# Side-chain swaps in a nanobody against ACR123Cp

The surface this nanobody covers on ACR123Cp, a protein from Eremothecium, consists of two helical stretches and the loops beside them, with charged and nonpolar side chains intermixed. The target sequence may be just one domain of the protein. All structures and binding outcomes here come from computational prediction, not measurement.

Target sequence: MTQTKTADYTVSTLGGDDVRLLVTMPVELTASKKVPVSIVVSGRCDGVNEELAATVYGVPYKGSDVVTSVLLDTADNRIRDFGSTFCRVLVKKVGLPCYVSVSSSVGRMLDSGDQLAVIRKALEHLTS

Starting nanobody: QVQLQESGGGLVQAGGSLRLSCAASGSISRFNLVGWYRQAPGKQRELVAHSASGGSANYADSVKGRFTISRDNAKNTVYLQMNSLKPEDTAVYYCNALRLRGSYDIEDYWGQGTQVTVSS

A model of the two together, with the target as the first chain:
């Protein structure tokens, strides 16, 4: 029986407001167990309610490939593209199915450099 | 495999200037993000400045207006121009480069660091 854990932390950015990450994952990351990793990324804006805008699911595929599917889509291509990139990188790194959900406010707050830094920070948490 | 080597650190009086250089053993134009971090004794490493591919640059509030990050792709070098230095800028400064290779792999490279000491 696989145990899961949830962590909530804040990533400071240079290009915008802080980003919140809610990470749910198996206690032991092993490729032999197919328990998924889930990340919810939200922004913090004064007076703005957080709404989920995109959810991307990804799985490992033959060799080093990753297959993703957009389960919840948005008209804002930047939010979907961020979620998709995050999901692909996450799956490649951990070798498990992954869900990445992104709130509507995150795409407005992060430039492309901050997006990659947020992804890197999440990976450090998962693999440390 | 890319190696990063910082230089240009040293001792400087408050109000002075230094320019840090980060020489890369490979092309820096392939990196999605290059940046400078610093770590003061007993503190966590903190982001100071970063420069995205395509030229946007962002700075920590504590250095905004005083520090400037730049690149020279022909020399494969990243610079941090530090003006109006304060004692609280004293730290080891590290160069960092991130590359998203293909659609999946983040490659993360760090230099060994260069000491900056600002005396009052």
């Amino acid at each position: 029986m696989t145990q899961t854990k949830t962590a909530d932390y804040t990533v400071s950015t240079l290009g915008g407001d802080d980003v919140r990450l809610l990470v749910t994952m198996p206690v032991e990351l092993t490729a032999s167990k197919k328990v998924p990793v889930s990340i919810v990324v939200s922004g913090r804006c004064d007076g703005v309610n957080e709404e989920l805008a995109a959810t991307v699911y990804g799985v490992p595929y033959k060799g080093s490939d990753v297959v993703t599917s957009v389960l919840l889509d948005t008209a804002d291509n930047r939010i979907r593209d961020f979620g998709s990139t995050f999901c692909r990188v996450l799956v490649k790194k951990v070798g498990l199915p992954c869900y990445v959900s992104v709130s509507s406010s995150v795409g407005r707050m992060l430039d492309s450099g901050d997006q990659l830094a947020v992804i890197r920070k999440a990976l450090e948490h998962l693999t440390s | 495999q890319v190696q990063l080597q910082e230089s240009g650190g040293g001792l400087v009086q408050a109000g002075g200037s230094l320019r840090l250089s980060c020489a890369a053993s490979g092309s820096i134009s392939r990196f999605n993000l290059v940046g400078w971090y610093r770590q003061a004794p007993g503190k966590q490493r903190e982001l100071v400045a970063h420069s995205a591919s395509g030229g946007s640059a962002n700075y920590a509030d504590s250095v905004k207006g005083r520090f400037t990050i730049s690149r020279d792709n022909a020399k494969n070098t990243v610079y941090l121009q530090m003006n109006s230095l304060k004692p609280e800028d004293t730290a080891v400064y590290y160069c960092n480069a991130l590359r998203l290779r293909g659609s999946y792999d983040i490659e993360d490279y760090w230099g060994q660091g260069t000491q900056v000491t600002v005396s009052s």

Residues are numbered sequentially along each chain, not by an antibody scheme. Each candidate is built on and compared with the working design, the best one so far.

## Leucine in place of Phe31, lysine in place of Asn58

How does this candidate compare with the starting design?

Prediction: It probably outperforms it, and becomes the working design.

In CDR2, Asn58 packs against target Leu14 and hydrogen-bonds to target Asp111. Lysine keeps the Leu14 contact and forms salt bridges with both Asp111 and Asp114. Position 31, in CDR1, has no steady contact before or after. A positive charge beside two carboxylates is the likelier source of the gain, though neither swap is tested alone.

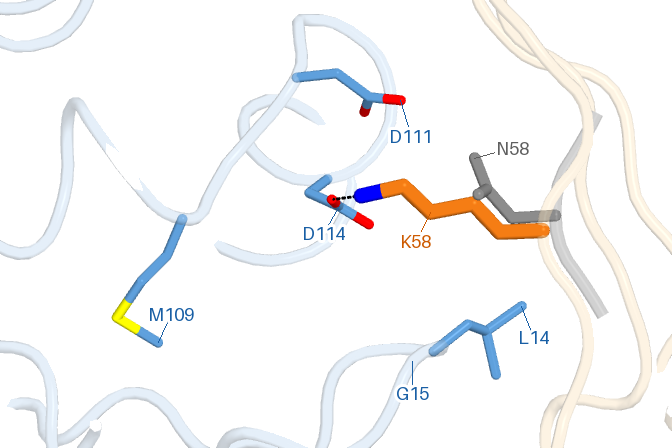
Lysine in place of Asn58 near target Leu14, Asp111 and Asp114, with the old side chain gray, the new one orange and target residues blue. Each close-up shows one of several predicted models, with close polar atoms joined by dashes; the discussion ignores those that don't recur across predictions.

## Leucine in place of Ile106

Does this swap help or hurt?

Prediction: It helps, and leucine is carried forward.

In CDR3, Ile106 packs against target Val89 and Ile119. Leucine keeps both and also reaches target Arg120, although binder Leu100 loosens from target Leu116. Leucine branches farther from the backbone than isoleucine does, which may fit this nonpolar patch between the helices better.

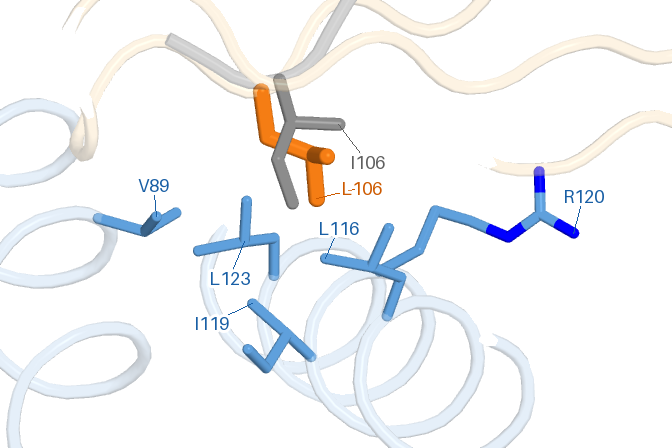
Leucine in place of Ile106, with target Val89, Ile119 and Arg120.

## Isoleucine in place of Tyr104, glutamate in place of Leu106

Are these swaps likely to hurt the interaction?

Prediction: Yes, badly. The working design stays.

Glu106 retains only target Val89, losing Ile119 and Arg120. Nearby in CDR3, Ile104 trades tyrosine's packing on target Arg88 and Lys92 for a backbone hydrogen bond to Lys92. Binder His50 also loses its hydrogen bond to target Asp114. A carboxylate on a nonpolar patch is a plausible cause, but either swap could contribute.

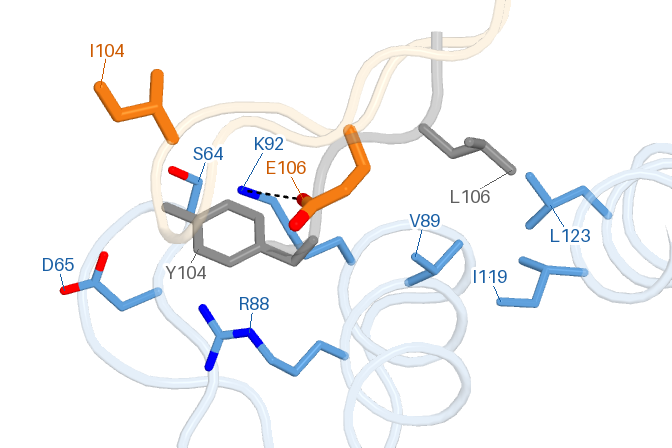
Isoleucine in place of Tyr104 and glutamate in place of Leu106, with target Arg88, Val89, Lys92 and Ile119.

## Arginine in place of Lys58

How does arginine fare against the working design?

Prediction: It probably matches it, so lysine stays.

Arginine preserves the packing on target Leu14 and the salt bridges to Asp111 and Asp114, and adds a contact with Gly15. Either long, positive side chain appears to satisfy this acidic site.

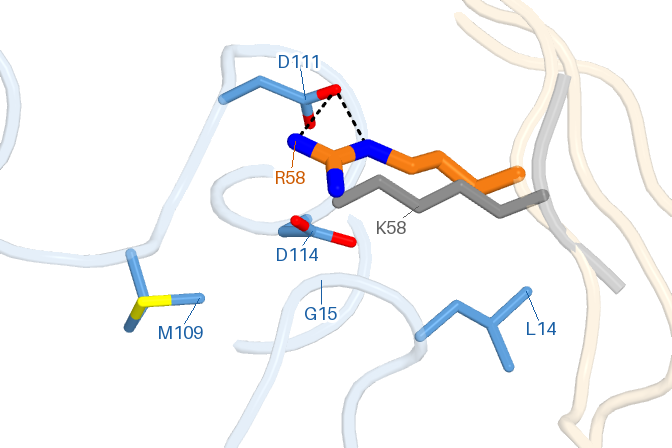
Arginine in place of Lys58, with target Leu14, Gly15, Asp111 and Asp114.

## Proline in place of Asn32

Does proline here help or hurt?

Prediction: It hurts, and is not kept.

Both side chains pack against target Leu116 from CDR1, so the local contact does not explain the drop. Elsewhere, binder His50 loses its hydrogen bond to target Asp114, and binder Asp105 leaves target Lys92. Proline restricts the backbone and may shift how the nanobody sits.

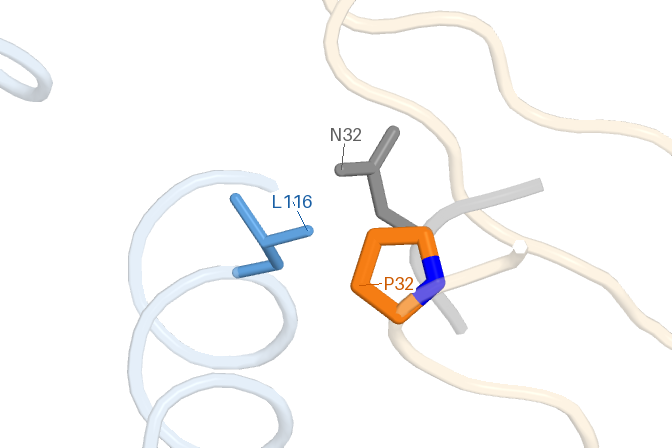
Proline in place of Asn32, with target Leu116.

## Tyrosine in place of Asn96, lysine in place of Leu106

Is this pair likely to weaken binding?

Prediction: Yes, severely. Neither swap is kept.

In the working design, Asn96 of CDR3 hydrogen-bonds to target Arg120, and Leu106 covers target Val89, Ile119 and Arg120. The candidate has no reliably placed complex, so its contacts cannot be read. Tyrosine's bulk or lysine's positive charge beside Arg120 could be responsible, but both are guesses.

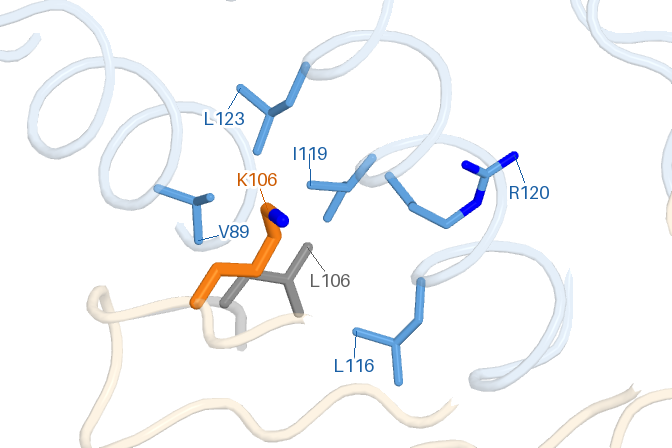
Lysine in place of Leu106, with target Val89, Ile119 and Arg120.

## Proline in place of Leu98

How does this candidate measure up to the working design?

Prediction: It probably falls far short, and is dropped.

Leu98, in CDR3, spans target Leu116 and Arg120, whereas proline reaches only Leu116. Binder Asn32 also leaves Leu116, and binder Ser103 loses its hydrogen bonds to target Arg88. Shorter reach and a constrained loop backbone may both matter.

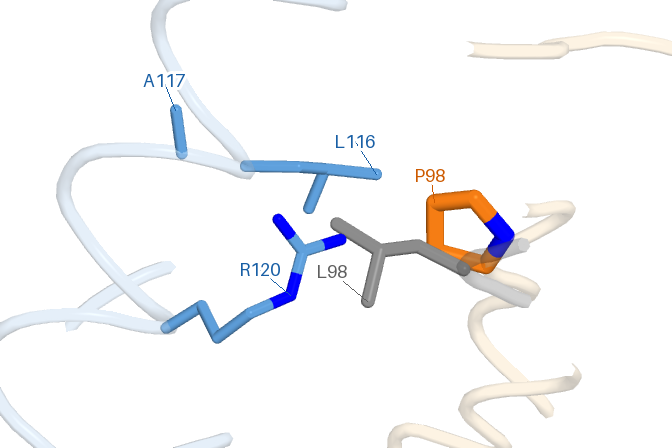
Proline in place of Leu98, with target Leu116 and Arg120.

## Lysine in place of Asp105

Does reversing this charge help or hurt?

Prediction: Neither, so aspartate stays.

Asp105, in CDR3, rests against target Lys92, while lysine makes no steady contact. Two like charges might be expected to clash, but a flexible lysine can probably turn toward solvent. The lost contact seems to be worth little.

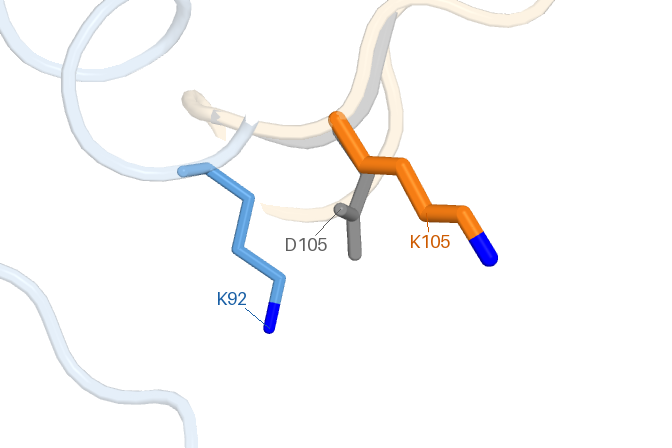
Lysine in place of Asp105, with target Lys92.

## Glycine in place of Ala52, glutamine in place of Asp105

Would these swaps harm the interaction?

Prediction: No, it probably stays the same, as does the working design.

Ala52, in CDR2, only grazes target Ser112 and Gly113, and glycine has no lasting contact. Gln105 lets go of target Lys92, while binder Leu100 regains its packing on target Leu116. Both swapped positions appear peripheral.

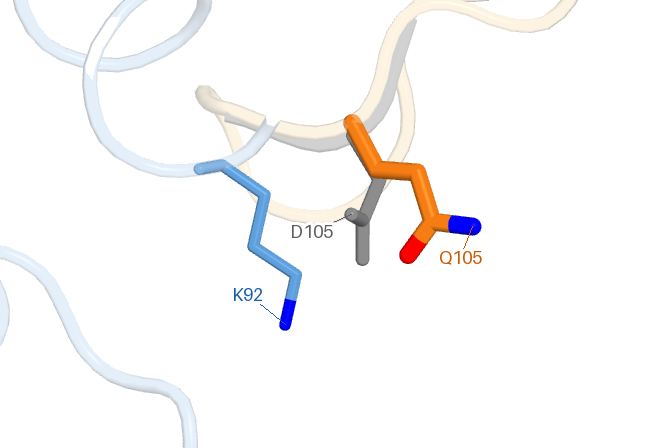
Glutamine in place of Asp105, with target Lys92.

## Serine in place of Leu100

How does serine compare with the working design's leucine?

Prediction: It probably does much worse, so leucine stays.

Leu100, in CDR3, only brushes target Thr85, Val89 and Leu116, and serine makes no steady contact. The effects spread further: binder Asn32 leaves target Leu116, and hydrogen bonds from binder His50 to target Asp114 and from the binder's Ser103 backbone to target Arg88 disappear. Leucine may support the loop's shape or shield nonpolar surface more than its light contacts suggest.

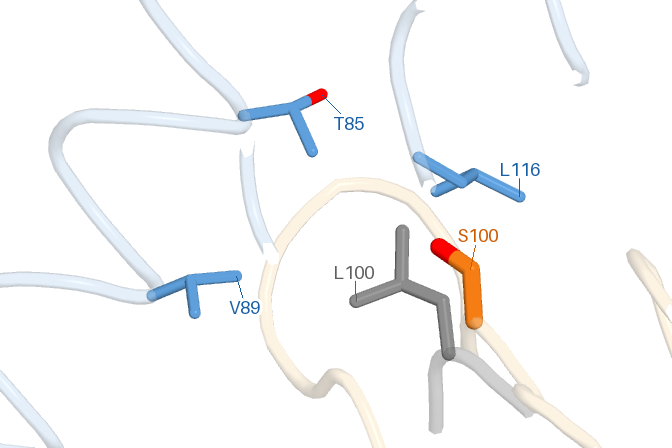
Serine in place of Leu100, with target Thr85, Val89 and Leu116.

## Phenylalanine in place of His50, tryptophan in place of Leu100

Do these aromatic swaps help or hurt?

Prediction: They hurt greatly, and neither is kept.

Phe50, in CDR2, packs against target Leu14, Gly113 and Asp114, but cannot make histidine's hydrogen bond to Asp114. Trp100 packs on target Thr85, Val89 and Leu116, while binder Asn32 leaves Leu116 and binder Ser103 loses its hydrogen bonds to target Arg88. The extra packing may come at the cost of polar bonds and overall fit, though the two swaps' effects cannot be separated.

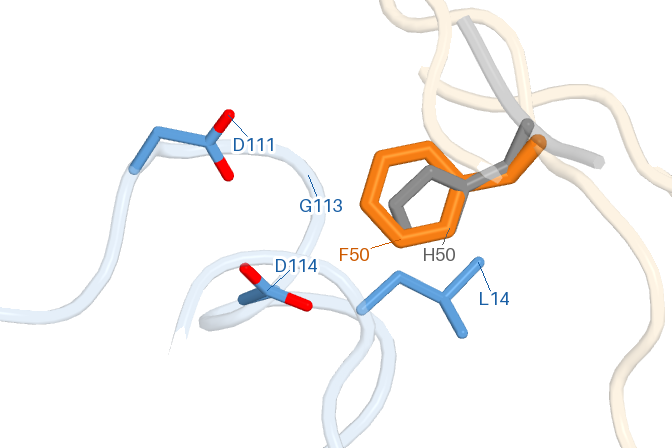
Phenylalanine in place of His50, with target Leu14, Gly113 and Asp114.

## Glycine in place of Tyr104

Is this swap likely to impair binding?

Prediction: No, it should actually help. This candidate becomes the working design.

Tyrosine packs against target Arg88 and Lys92, whereas glycine merely skims those residues and Val89. Binder Leu33 gains packing on target Ala117, and framework Trp110 on target Arg120. Meanwhile, hydrogen bonds from binder Tyr37 and Asn96 to Arg120 vanish, as does the one from the Ser103 backbone to target Arg88. The contacts alone do not explain the gain, but a smaller, more flexible residue may let CDR3 settle better.

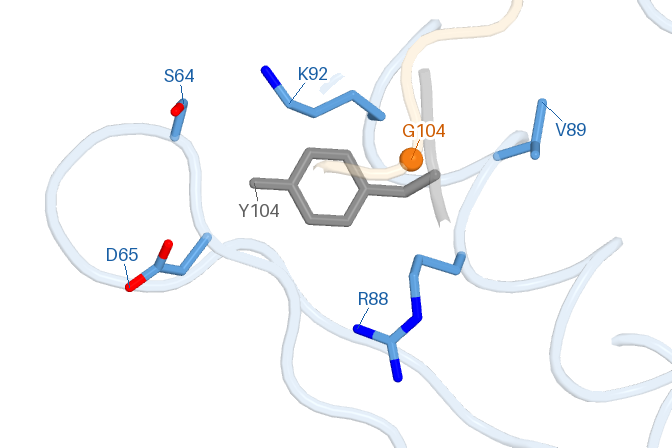
Glycine in place of Tyr104, with target Arg88, Val89 and Lys92.

## Glutamine in place of both Gly102 and Ser103

How does this pair compare with the working design?

Prediction: It is probably on a par, and is not adopted.

Position 102 lies lightly against target Arg88 before and after. Gln103 keeps serine's faint contacts with target Arg88 and Lys92 and adds an equally faint one with Val66. This stretch of CDR3 seems to have room for longer polar side chains without profiting from them.

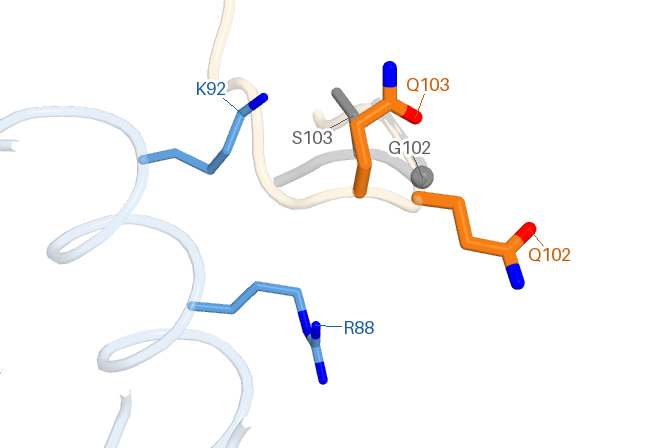
Glutamine in place of Gly102 and Ser103, with target Arg88 and Lys92.

## Isoleucine in place of Ser103

Does isoleucine here help or hurt?

Prediction: Neither, and serine remains.

Where serine makes only glancing contacts, isoleucine packs against target Asp65 and Val66, and its backbone hydrogen-bonds to target Arg88. However, binder Leu106 loses the packing it now has on target Leu123. A gain at the rim may be offset by a loss nearer the center.

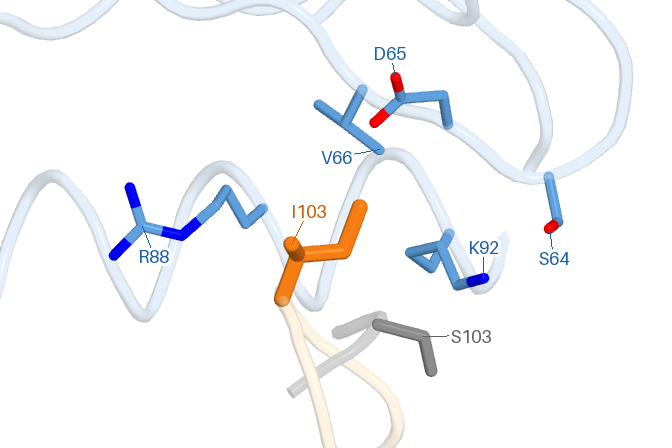
Isoleucine in place of Ser103, with target Asp65, Val66 and Arg88.

## Glutamine in place of Leu106

Is glutamine likely to hurt the interaction?

Prediction: Yes, and by a wide margin. Leucine stays.

Leu106 packs against target Val89, Ile119, Arg120 and Leu123, and glutamine only grazes them. Binder Tyr37 regains its hydrogen bond to Arg120, but binder Asp108 ends up near the like-charged target Glu124. Glutamine is neutral and close to leucine in size, so this single swap suggests that the patch needs a nonpolar partner.

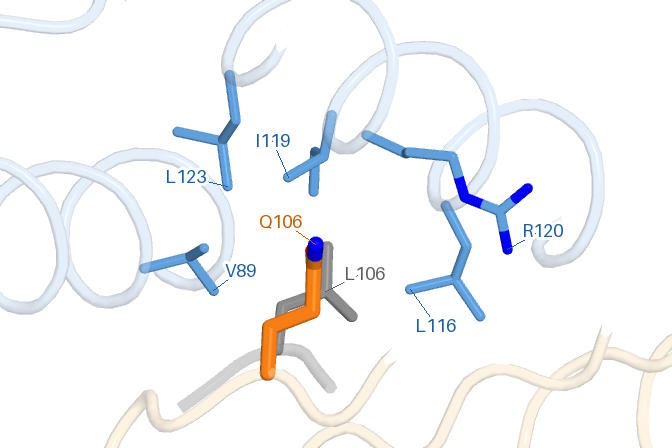
Glutamine in place of Leu106, with target Val89, Ile119, Arg120 and Leu123.

## Serine in place of Asp105, isoleucine in place of Leu106

How does this candidate stand against the working design?

Prediction: It probably performs far worse, and is set aside.

Asp105 by now forms a salt bridge with target Lys92, which serine gives up. Ile106 holds only target Val89, losing Ile119, Arg120 and Leu123, and binder His50 loses its hydrogen bond to target Asp114. Earlier results make isoleucine the stronger suspect. Still, the neutral swaps at 105 precede Gly104, so the salt bridge may also count here.

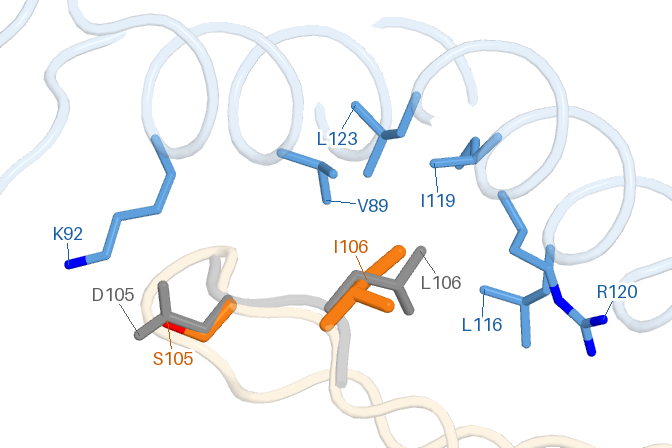
Serine in place of Asp105 and isoleucine in place of Leu106, with target Val89, Lys92, Ile119 and Leu123.

## Arginine in place of Lys58, glutamate in place of Asp108

Do these swaps help or hurt?

Prediction: Neither, so the working design is unchanged.

Arg58 packs against target Leu14 and Gly15 and keeps the salt bridge to Asp111, though not the one to Asp114. In CDR3, Glu108 reproduces aspartate's packing and salt bridge with target Arg120. Preserving both charges appears sufficient, even though binder Leu33 leaves target Ala117 and binder Trp110 leaves Arg120.

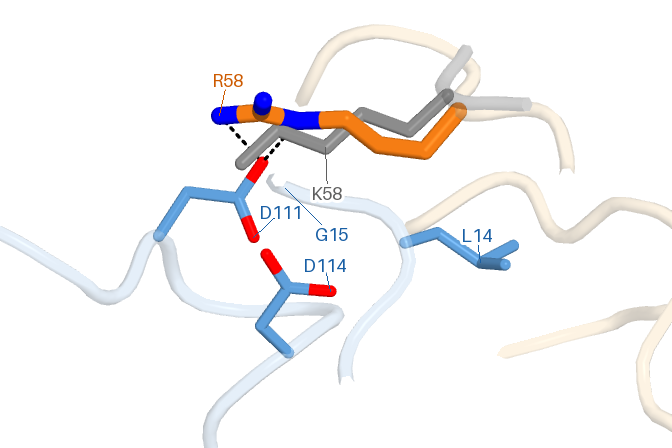
Arginine in place of Lys58, with target Leu14, Gly15, Asp111 and Asp114.

## The best design and what the target wants

The best design has leucine in place of Phe31, lysine in place of Asn58, glycine in place of Tyr104 and leucine in place of Ile106. It is predicted to bind far better than the starting nanobody, with a confidently modelled interface.

Final nanobody: QVQLQESGGGLVQAGGSLRLSCAASGSISRLNLVGWYRQAPGKQRELVAHSASGGSAKYADSVKGRFTISRDNAKNTVYLQMNSLKPEDTAVYYCNALRLRGSGDLEDYWGQGTQVTVSS

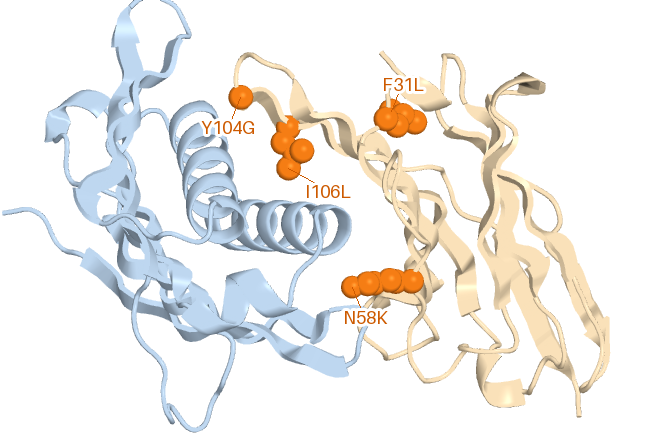
The final complex, with the target pale blue, the binder pale orange and side chains that differ from the start shown as orange spheres.

The predictions favor nonpolar CDR3 side chains against the target's helices. Leucine is the best residue tried at binder position 106, where it covers target Val89, Ile119, Arg120 and Leu123. Binder Leu98 and Leu100 belong against target Leu116, which Asn32 and Leu33 flank from CDR1.

Around this core, the predictions favor complementary polar groups: lysine or arginine at binder position 58 for target Asp111 and Asp114, His50 hydrogen-bonded to Asp114, and an acidic residue at 108 facing target Arg120. Glycine is preferred to tyrosine at 104, while 52, 102 and 103 tolerate the swaps tried, as does 105 in the Tyr104 background.

They argue against proline at 32 or 98, serine at 100, and polar or charged side chains at 106. Paired aromatics at 50 and 100 also fare poorly, so added contact alone is no guide to better predicted binding.